Our target is deoxyuridine 5'-triphosphate nucleotidohydrolase from the spider mites, Tetranychidae, an enzyme that breaks down dUTP and so helps keep uracil out of DNA.

Here is its sequence: MSLFFSRCYSSASPLVKATSGSVGFDIKSFEHLILPVGKTVIVKTGIKVKPPEGTYVRIASRSGLASQGIIVHGGVIDPDYTGEIKVILHNCSDRHFIINKDMKIAQLIVEKAEFPELIEVEHIVDCSERGEKGFGSSGL

And here is the starting nanobody: QLQLVESGGGLVQAGGSMRLSCAASGSVTTYNSGWHRQAPGKQRELVAAILDGVAAYDDSVKGRFTISRDNTKNTVYLQMNSLKVEDTAVYYCARSESTVNFDGYWGQGTQVTVSS

Predicted starting complex, target first:
């Protein structure tokens, strides 16, 4: 099982596995920017990925940044997405933060998922022993 | 259009101080101001920025460098104290119409050389 990646630009930095036991791959900024206090910023990485069949990629926070109040928002990368990975960072701290190119800003985790067919039904079956808040419980 | 001109660079002994200035001419409204540097053989990096009067610093310069802005002179300053040989670089000022990136306007750079 392998995660394939390519660079959108020759000067982009490759994905890095921090240690042999790490679940994630560090992804680096392609930009120099300010992340203002209380703001959310989208950061280019110059990286494209292709995960194995039956998986998707989740962009997760790195603990070093998260402990400083810099967290990843969103981060679900569908397996059919062929574009550049962009990292959405939010600054929950009380200070502006500088992001430089090649700084590790997130990690990519390959996760198994089910890809079910979506089917609308008229009703979801409710069980009164389990469903204390079911529609039928009010008696109106 | 906006033109940015850096000044104040030169040779300084380690432990010394230097102040860089970045004068802007023109009428384009810009929101952030930043100082970048590029050492020989290294990539350009953002070391200090100011937005809405609040400064941010890269860890490598925090406590030693101070960015400030004088709106009456349309000038941004970088006060550099306790200089190290590792601070040797070409320093570029930048301004942008963005509050986040520096895609806008760049100066030509000023050399700072820190000798031991």
């Amino acid at each position: 099982m392998s995660l394939f990646f390519s660079r959108c630009y020759s000067s982009a930095s490759p994905l890095v596995k921090a240690t042999s036991g790490s679940v994630g791959f560090d992804i680096k900024s392609f930009e120099h920017l300010i992340l203002p206090v209380g703001k959310t910023v989208i950061v280019k990485t110059g990286i494209k990925v292709k995960p194995p069949e039956g998986t998707y990629v989740r962009i997760a926070s790195r603990s070093g940044l998260a402990s400083q109040g810099i967290i990843v928002h969103g981060g679900v990368i569908d397996p059919d997405y062929t574009g550049e990975i962009k990292v959405i960072l939010h600054n929950c701290s009380d200070r502006h933060f500088i992001i430089n190119k090649d700084m590790k800003i997130a990690q990519l985790i390959v996760e198994k998922a089910e890809f079910p067919e979506l089917i609308e039904v008229e009703h979801i079956v409710d069980c009164s022993e389990r469903g204390e808040k079911g529609f039928g419980s009010s008696g109106l | 259009q906006l033109q940015l001109v850096e000044s104040g660079g030169g040779l300084v002994q380690a432990g010394g101080s230097m102040r860089l200035s970045c004068a802007a001419s023109g009428s384009v409204t810009t929101y952030n101001s930043g100082w970048h540097r590029q050492a020989p053989g290294k990539q350009r990096e953002l070391v200090a920025a100011i937005l809405d009067g609040v400064a941010a610093y890269d860890d490598s310069v925090k406590g030693r460098f101070t960015i400030s802005r004088d709106n009456t002179k349309n000038t941004v300053y970088l006060q550099m104290n306790s200089l190290k040989v590792e601070d040797t670089a070409v320093y570029y000022c930048a301004r942008s119409e963005s509050t986040v990136n520096f895609d806008g306007y760049w100066g030509q750079g000023t050399q700072v050389t820190v000798s031991s």

The site spans target strand residues L33, I34, K39, V41, I42, F97 and I98, with loop residues including E31, H32, P36, D94, H96, N100 and K101. Numbering runs sequentially along each chain, not by an antibody scheme. All the structures and outcomes are computed predictions, untested by experiment.

## Variant 1: A56F

The bottom line on A56F, in the binder's CDR2, was poorer predicted binding. Neither the alanine nor the phenylalanine version could be placed reliably on the target, so contacts could not explain it. The start remained the best design so far.

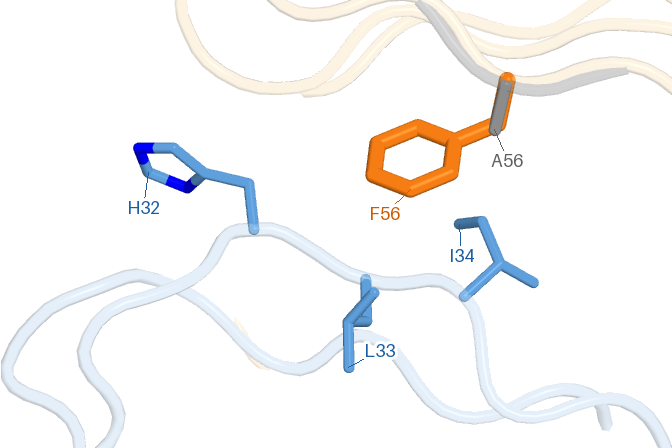
A56F near target H32, L33 and I34, with the old binder laid onto the new pose, the old side chain gray, the new one orange and target residues blue. The close-ups each come from a single predicted structure, whose polar contacts are dashed; the description keeps to bonds found in a majority of the models.

## Variant 2: T99P

Predicted binding after T99P, in CDR3, remained comparable. The threonine had no dependable placement for comparison, and the proline only grazed target I34 and P36. The edit was not kept.

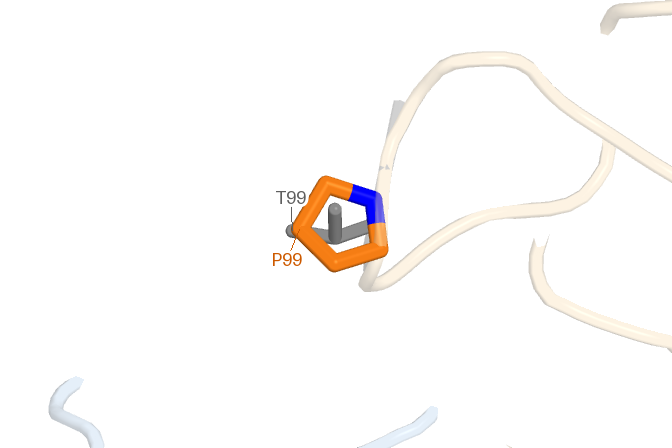
T99P, with no target residue near enough to be drawn.

## Variant 3: V54R

In the V54R variant, modelled binding was far stronger than in the best design so far. With valine the binder had no settled position, whereas the new CDR2 arginine lay against target H96. Its long chain and flat guanidinium group may suit a histidine ring. V54R was carried forward.

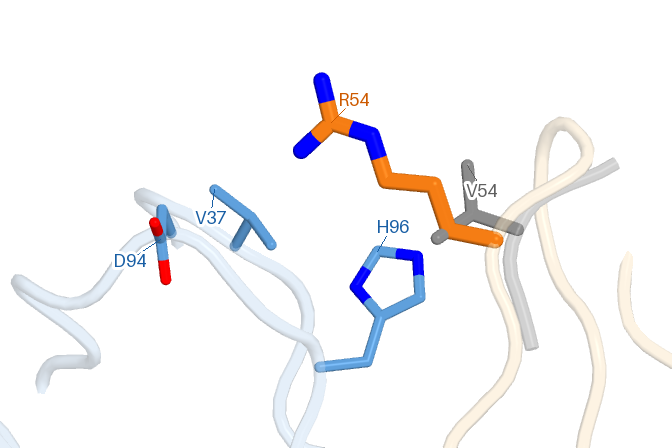
V54R beside target V37, D94 and H96.

## Variant 4: L51G/F102S

For mutant L51G/F102S, predicted binding was greatly diminished. Binder L51 had rested on target P36 and H96, with a hydrogen bond from its backbone to H96, while binder F102 had covered target I34. Afterwards, no reliable pose remained. Losing hydrophobic surface probably hurt, though neither edit could be blamed alone. Both were dropped.

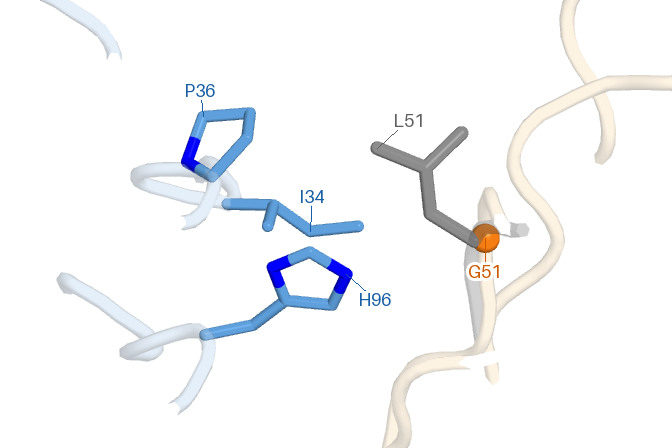
L51G, laid onto the earlier design's pose, with target I34, P36 and H96.

## Variant 5: A55P/T99E

After A55P/T99E, the binder was predicted to hold tighter. Binder A55 had made no consistent contact, and P55 just brushed target H96. Binder E99 kept the threonine's faint contacts with target I34 and P36 and added one with K39. Proline may have stiffened CDR2, or glutamate may have attracted the lysine. Both edits joined V54R.

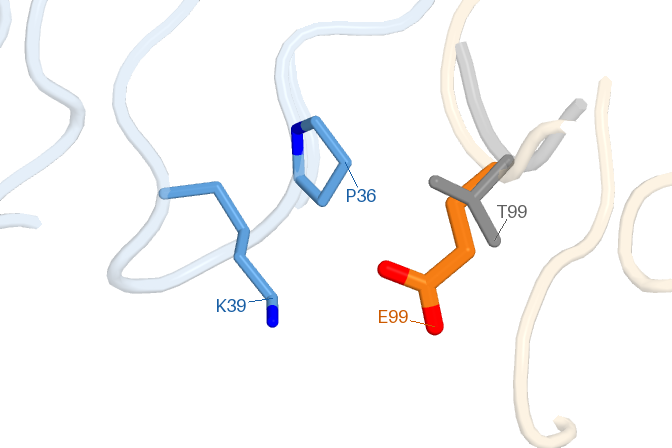
T99E beside target P36 and K39.

## Variant 6: R54G

Introducing R54G gave a decline in computed binding. The arginine had leaned on target H96 and hydrogen-bonded to the backbone of D94, while glycine hardly reached H96. The backbone hydrogen bond to H96 passed from binder L51 to D52, binder L51 gained target I34, and binder L46 lost target L33. The arginine apparently helped position the loop, and it stayed.

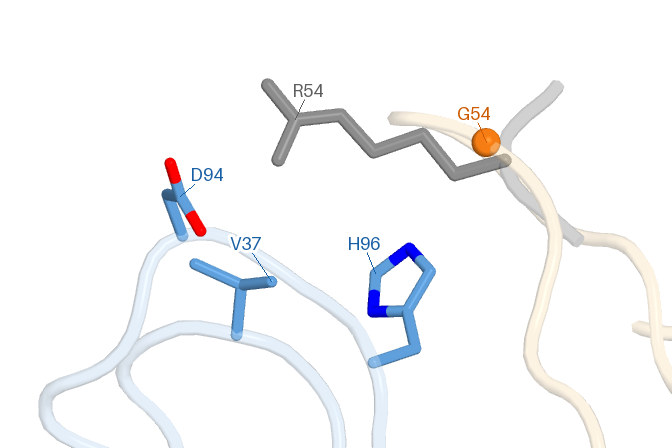
R54G beside target V37, D94 and H96.

## Variant 7: A56V

The bottom line on A56V was much poorer predicted binding. Alanine had nestled against target H96 and I98, and valine reached F97 as well. But binder L46 lost target L33, and target H96 lost both its hydrogen bond with binder L51 and its packing with R54. The branched side chain may have wedged the surfaces apart, so one added contact came at a cost elsewhere. Alanine stayed.

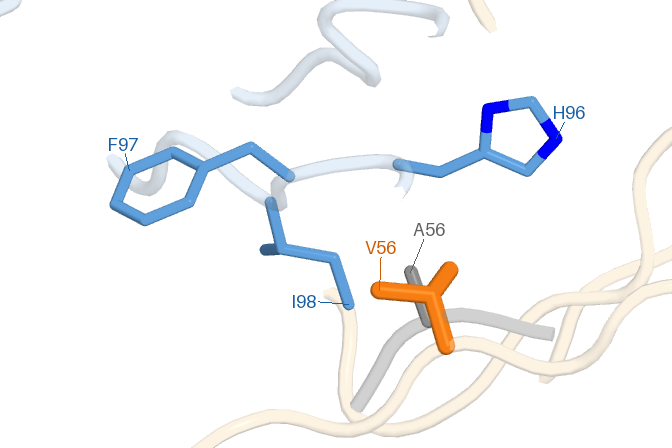
A56V against target H96, F97 and I98.

## Variant 8: N32D/F102G

Modelled binding after N32D/F102G deteriorated sharply. Binder N32, in CDR1, and F102 had both pressed against target I34, and the variant could no longer be placed with confidence. A charge beside that hydrophobic residue, the loss of an aromatic ring, or both could have been responsible. The pair was discarded.

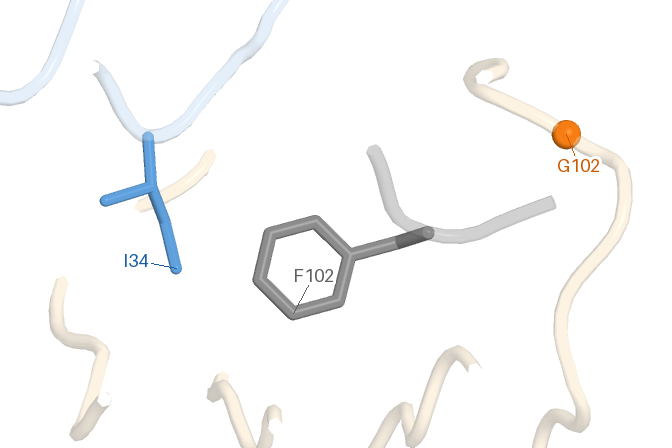
F102G, laid onto the earlier design's pose, with target I34.

## Variant 9: V100L

In the V100L variant, predicted binding was weaker. This CDR3 valine had fitted against target L33, P36 and V41, with a backbone-to-backbone hydrogen bond to I34. Leucine kept all but L33, which binder L46 also lost. Both side chains are hydrophobic, so shape was the likelier problem. Valine was retained.

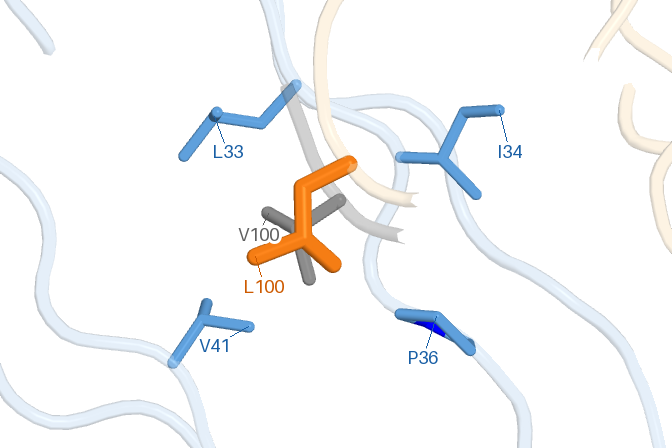
V100L among target L33, I34, P36 and V41.

## Variant 10: A49M/Y57M

For mutant A49M/Y57M, computed binding was diminished. Binder A49 had contacted target I34, and methionine extended to H96 and I98 too, while binder position 57 only skimmed I98 either way. Meanwhile, binder L46 and R54 lost their packing on target L33 and H96, respectively. Crowding at position 49 was plausible, but that edit was never tried alone. Neither was kept.

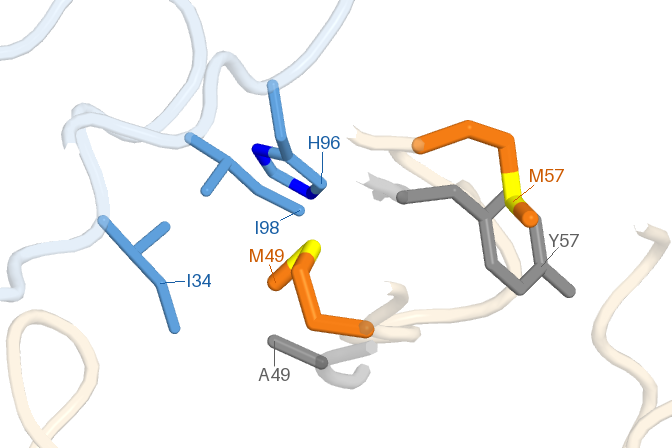
A49M/Y57M with target I34, H96 and I98.

## Variant 11: N101R

After N101R, the binder was expected to bind more tightly. The asparagine had scarcely met target L33. Arginine packed against it, formed a salt bridge with target E31 and hydrogen-bonded to the backbone of target I42. It seemed to suit this mixed patch, offering a hydrocarbon stem to the leucine and a charged tip to the polar groups. N101R joined V54R/A55P/T99E in the best design so far.

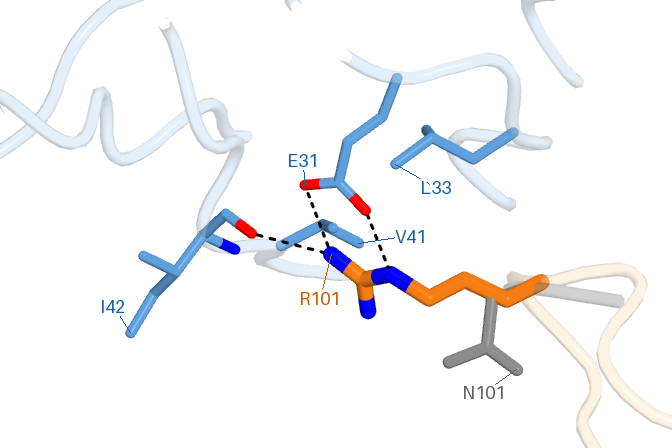
N101R among target E31, L33, V41 and I42.

## Variant 12: E99T

Introducing E99T gave no real shift in predicted binding. Restoring threonine removed the faint contact with target K39 and left those with I34 and P36. Glutamate thus seemed dispensable here, hinting that proline had mattered more in A55P/T99E. The design kept E99.

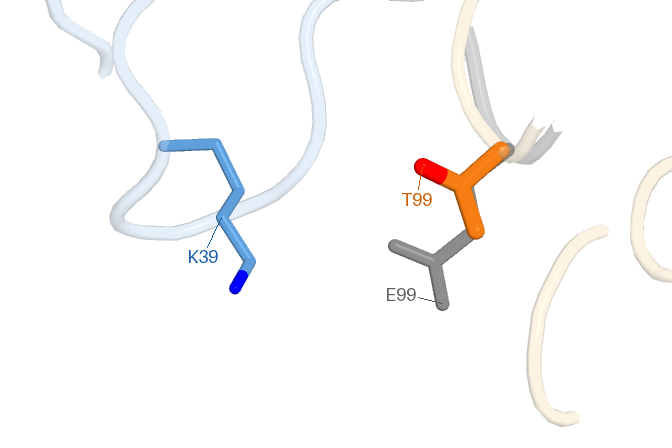
E99T near target K39.

## Variant 13: A56G/R101I

The bottom line on A56G/R101I was far poorer modelled binding, and no trustworthy pose emerged. Glycine removed the methyl group that had met target H96 and I98. Isoleucine could supply neither the arginine's salt bridge to target E31 nor its hydrogen bond to I42. Either loss could have mattered, and both edits were dropped.

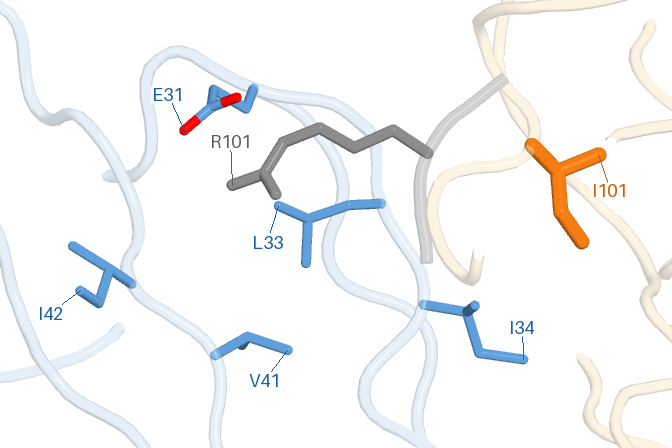
R101I with target E31, L33, I34, V41 and I42.

## Variant 14: Y57W

Computed binding after Y57W remained comparable. Both aromatic side chains only brushed target I98, suggesting a peripheral position with room to spare. Binder N32 lost its packing on target I34 at no evident cost. Tyrosine stayed.

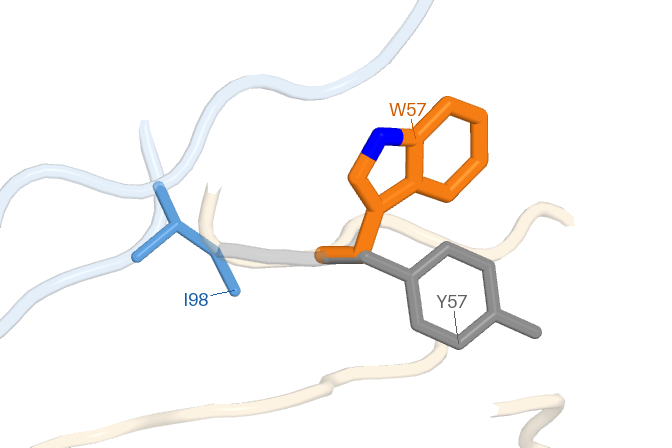
Y57W near target I98.

## Variant 15: A56S

In the A56S variant, predicted binding was weaker than in the best design so far. Serine met target H96 and I98 just as alanine had, so the contacts did not explain the decline. Perhaps burying a hydroxyl group without a partner was costly. The edit was set aside.

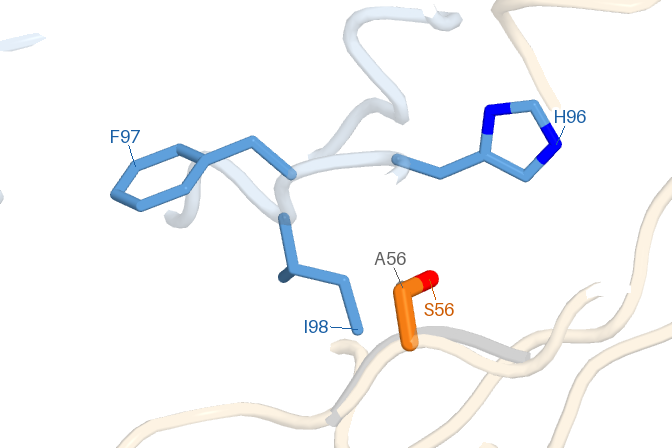
A56S beside target H96, F97 and I98.

## Variant 16: V100Y

For mutant V100Y, modelled binding was diminished. Tyrosine preserved the backbone hydrogen bond with target I34 and the packing on P36 and V41 but, like leucine, lost L33. Binder N32 also came away from target I34. This spot appeared to prefer the compact valine, which remained.

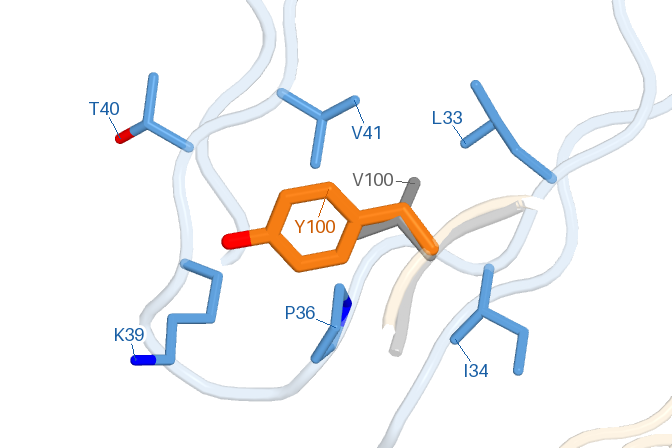
V100Y among target L33, I34, P36, K39, T40 and V41.

## Variant 17: A56K

After A56K, the binder was predicted to bind far more loosely. Alanine's fit against target H96 and I98 gave way to no dependable arrangement at all. A long, charged side chain probably could not be accommodated where even valine and serine had fared badly. Alanine was kept.

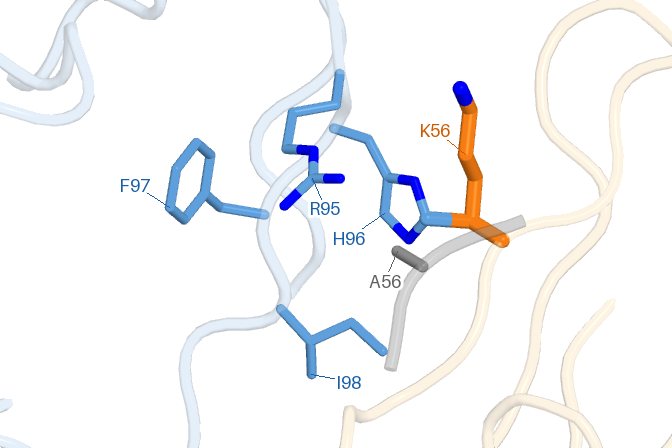
A56K with target R95, H96, F97 and I98.

## Variant 18: E99Y

Introducing E99Y left predicted binding about where it was. Tyrosine traded glutamate's glancing contacts with target I34, P36 and K39 for packing on P36. Binder L51 and V100 gained target I34 while losing packing on target H96 and L33, respectively, and binder N32 lost I34. These shifts may have cancelled out, and the edit was not adopted.

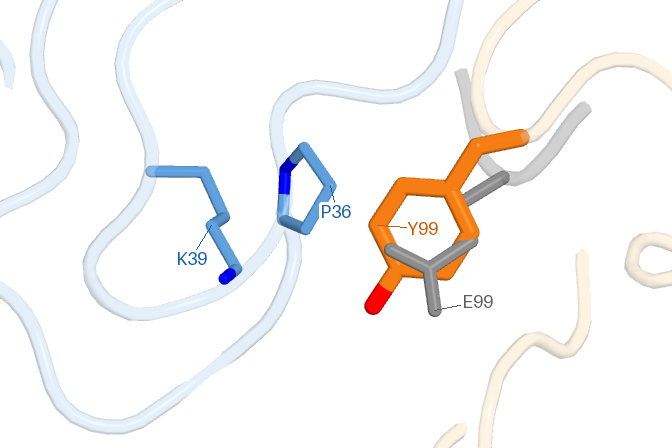
E99Y beside target P36 and K39.

## What this target wants

The best design overall carried V54R/A55P/T99E/N101R. It had a confidently modelled interface and far better predicted binding than the start.

Here is its sequence: QLQLVESGGGLVQAGGSMRLSCAASGSVTTYNSGWHRQAPGKQRELVAAILDGRPAYDDSVKGRFTISRDNTKNTVYLQMNSLKVEDTAVYYCARSESEVRFDGYWGQGTQVTVSS

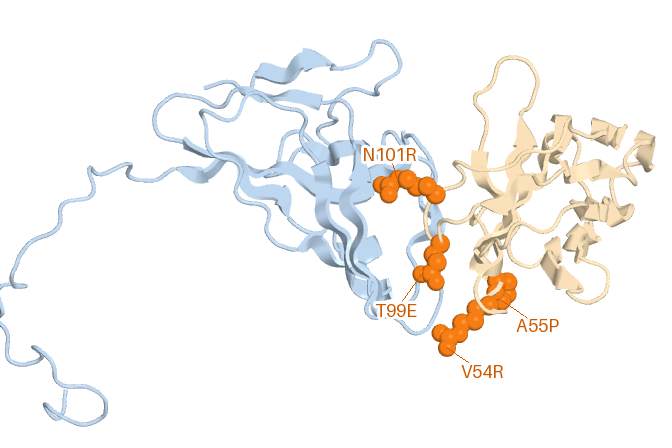
The whole final complex, with the target pale blue, the binder pale orange and side chains that differ from the start as orange spheres.

In CDR2, the predictions favored surrounding target H96 with binder L51, an arginine at 54 and a small, nonpolar alanine at 56, possibly helped by proline at 55. In CDR3, they favored a compact valine at 100, its backbone paired with target I34, and an arginine at 101 reaching target E31 and the backbone of I42.

Binder N32, A49 and F102 covered target I34, although they, like L51, were only edited in pairs. Binder H36, Q43, L46 and D58 completed the interface against target H32, L33, I98, N100 and K101, and were never varied. Binder positions 57 and 99 tolerated the single edits tried.

The predictions argued against bulk or polarity at binder position 56, larger side chains at 100, removing the arginine at 54, and stripping hydrophobic cover from target I34 and P36. They favored side chains that fitted without costing the rest of the interface its contacts.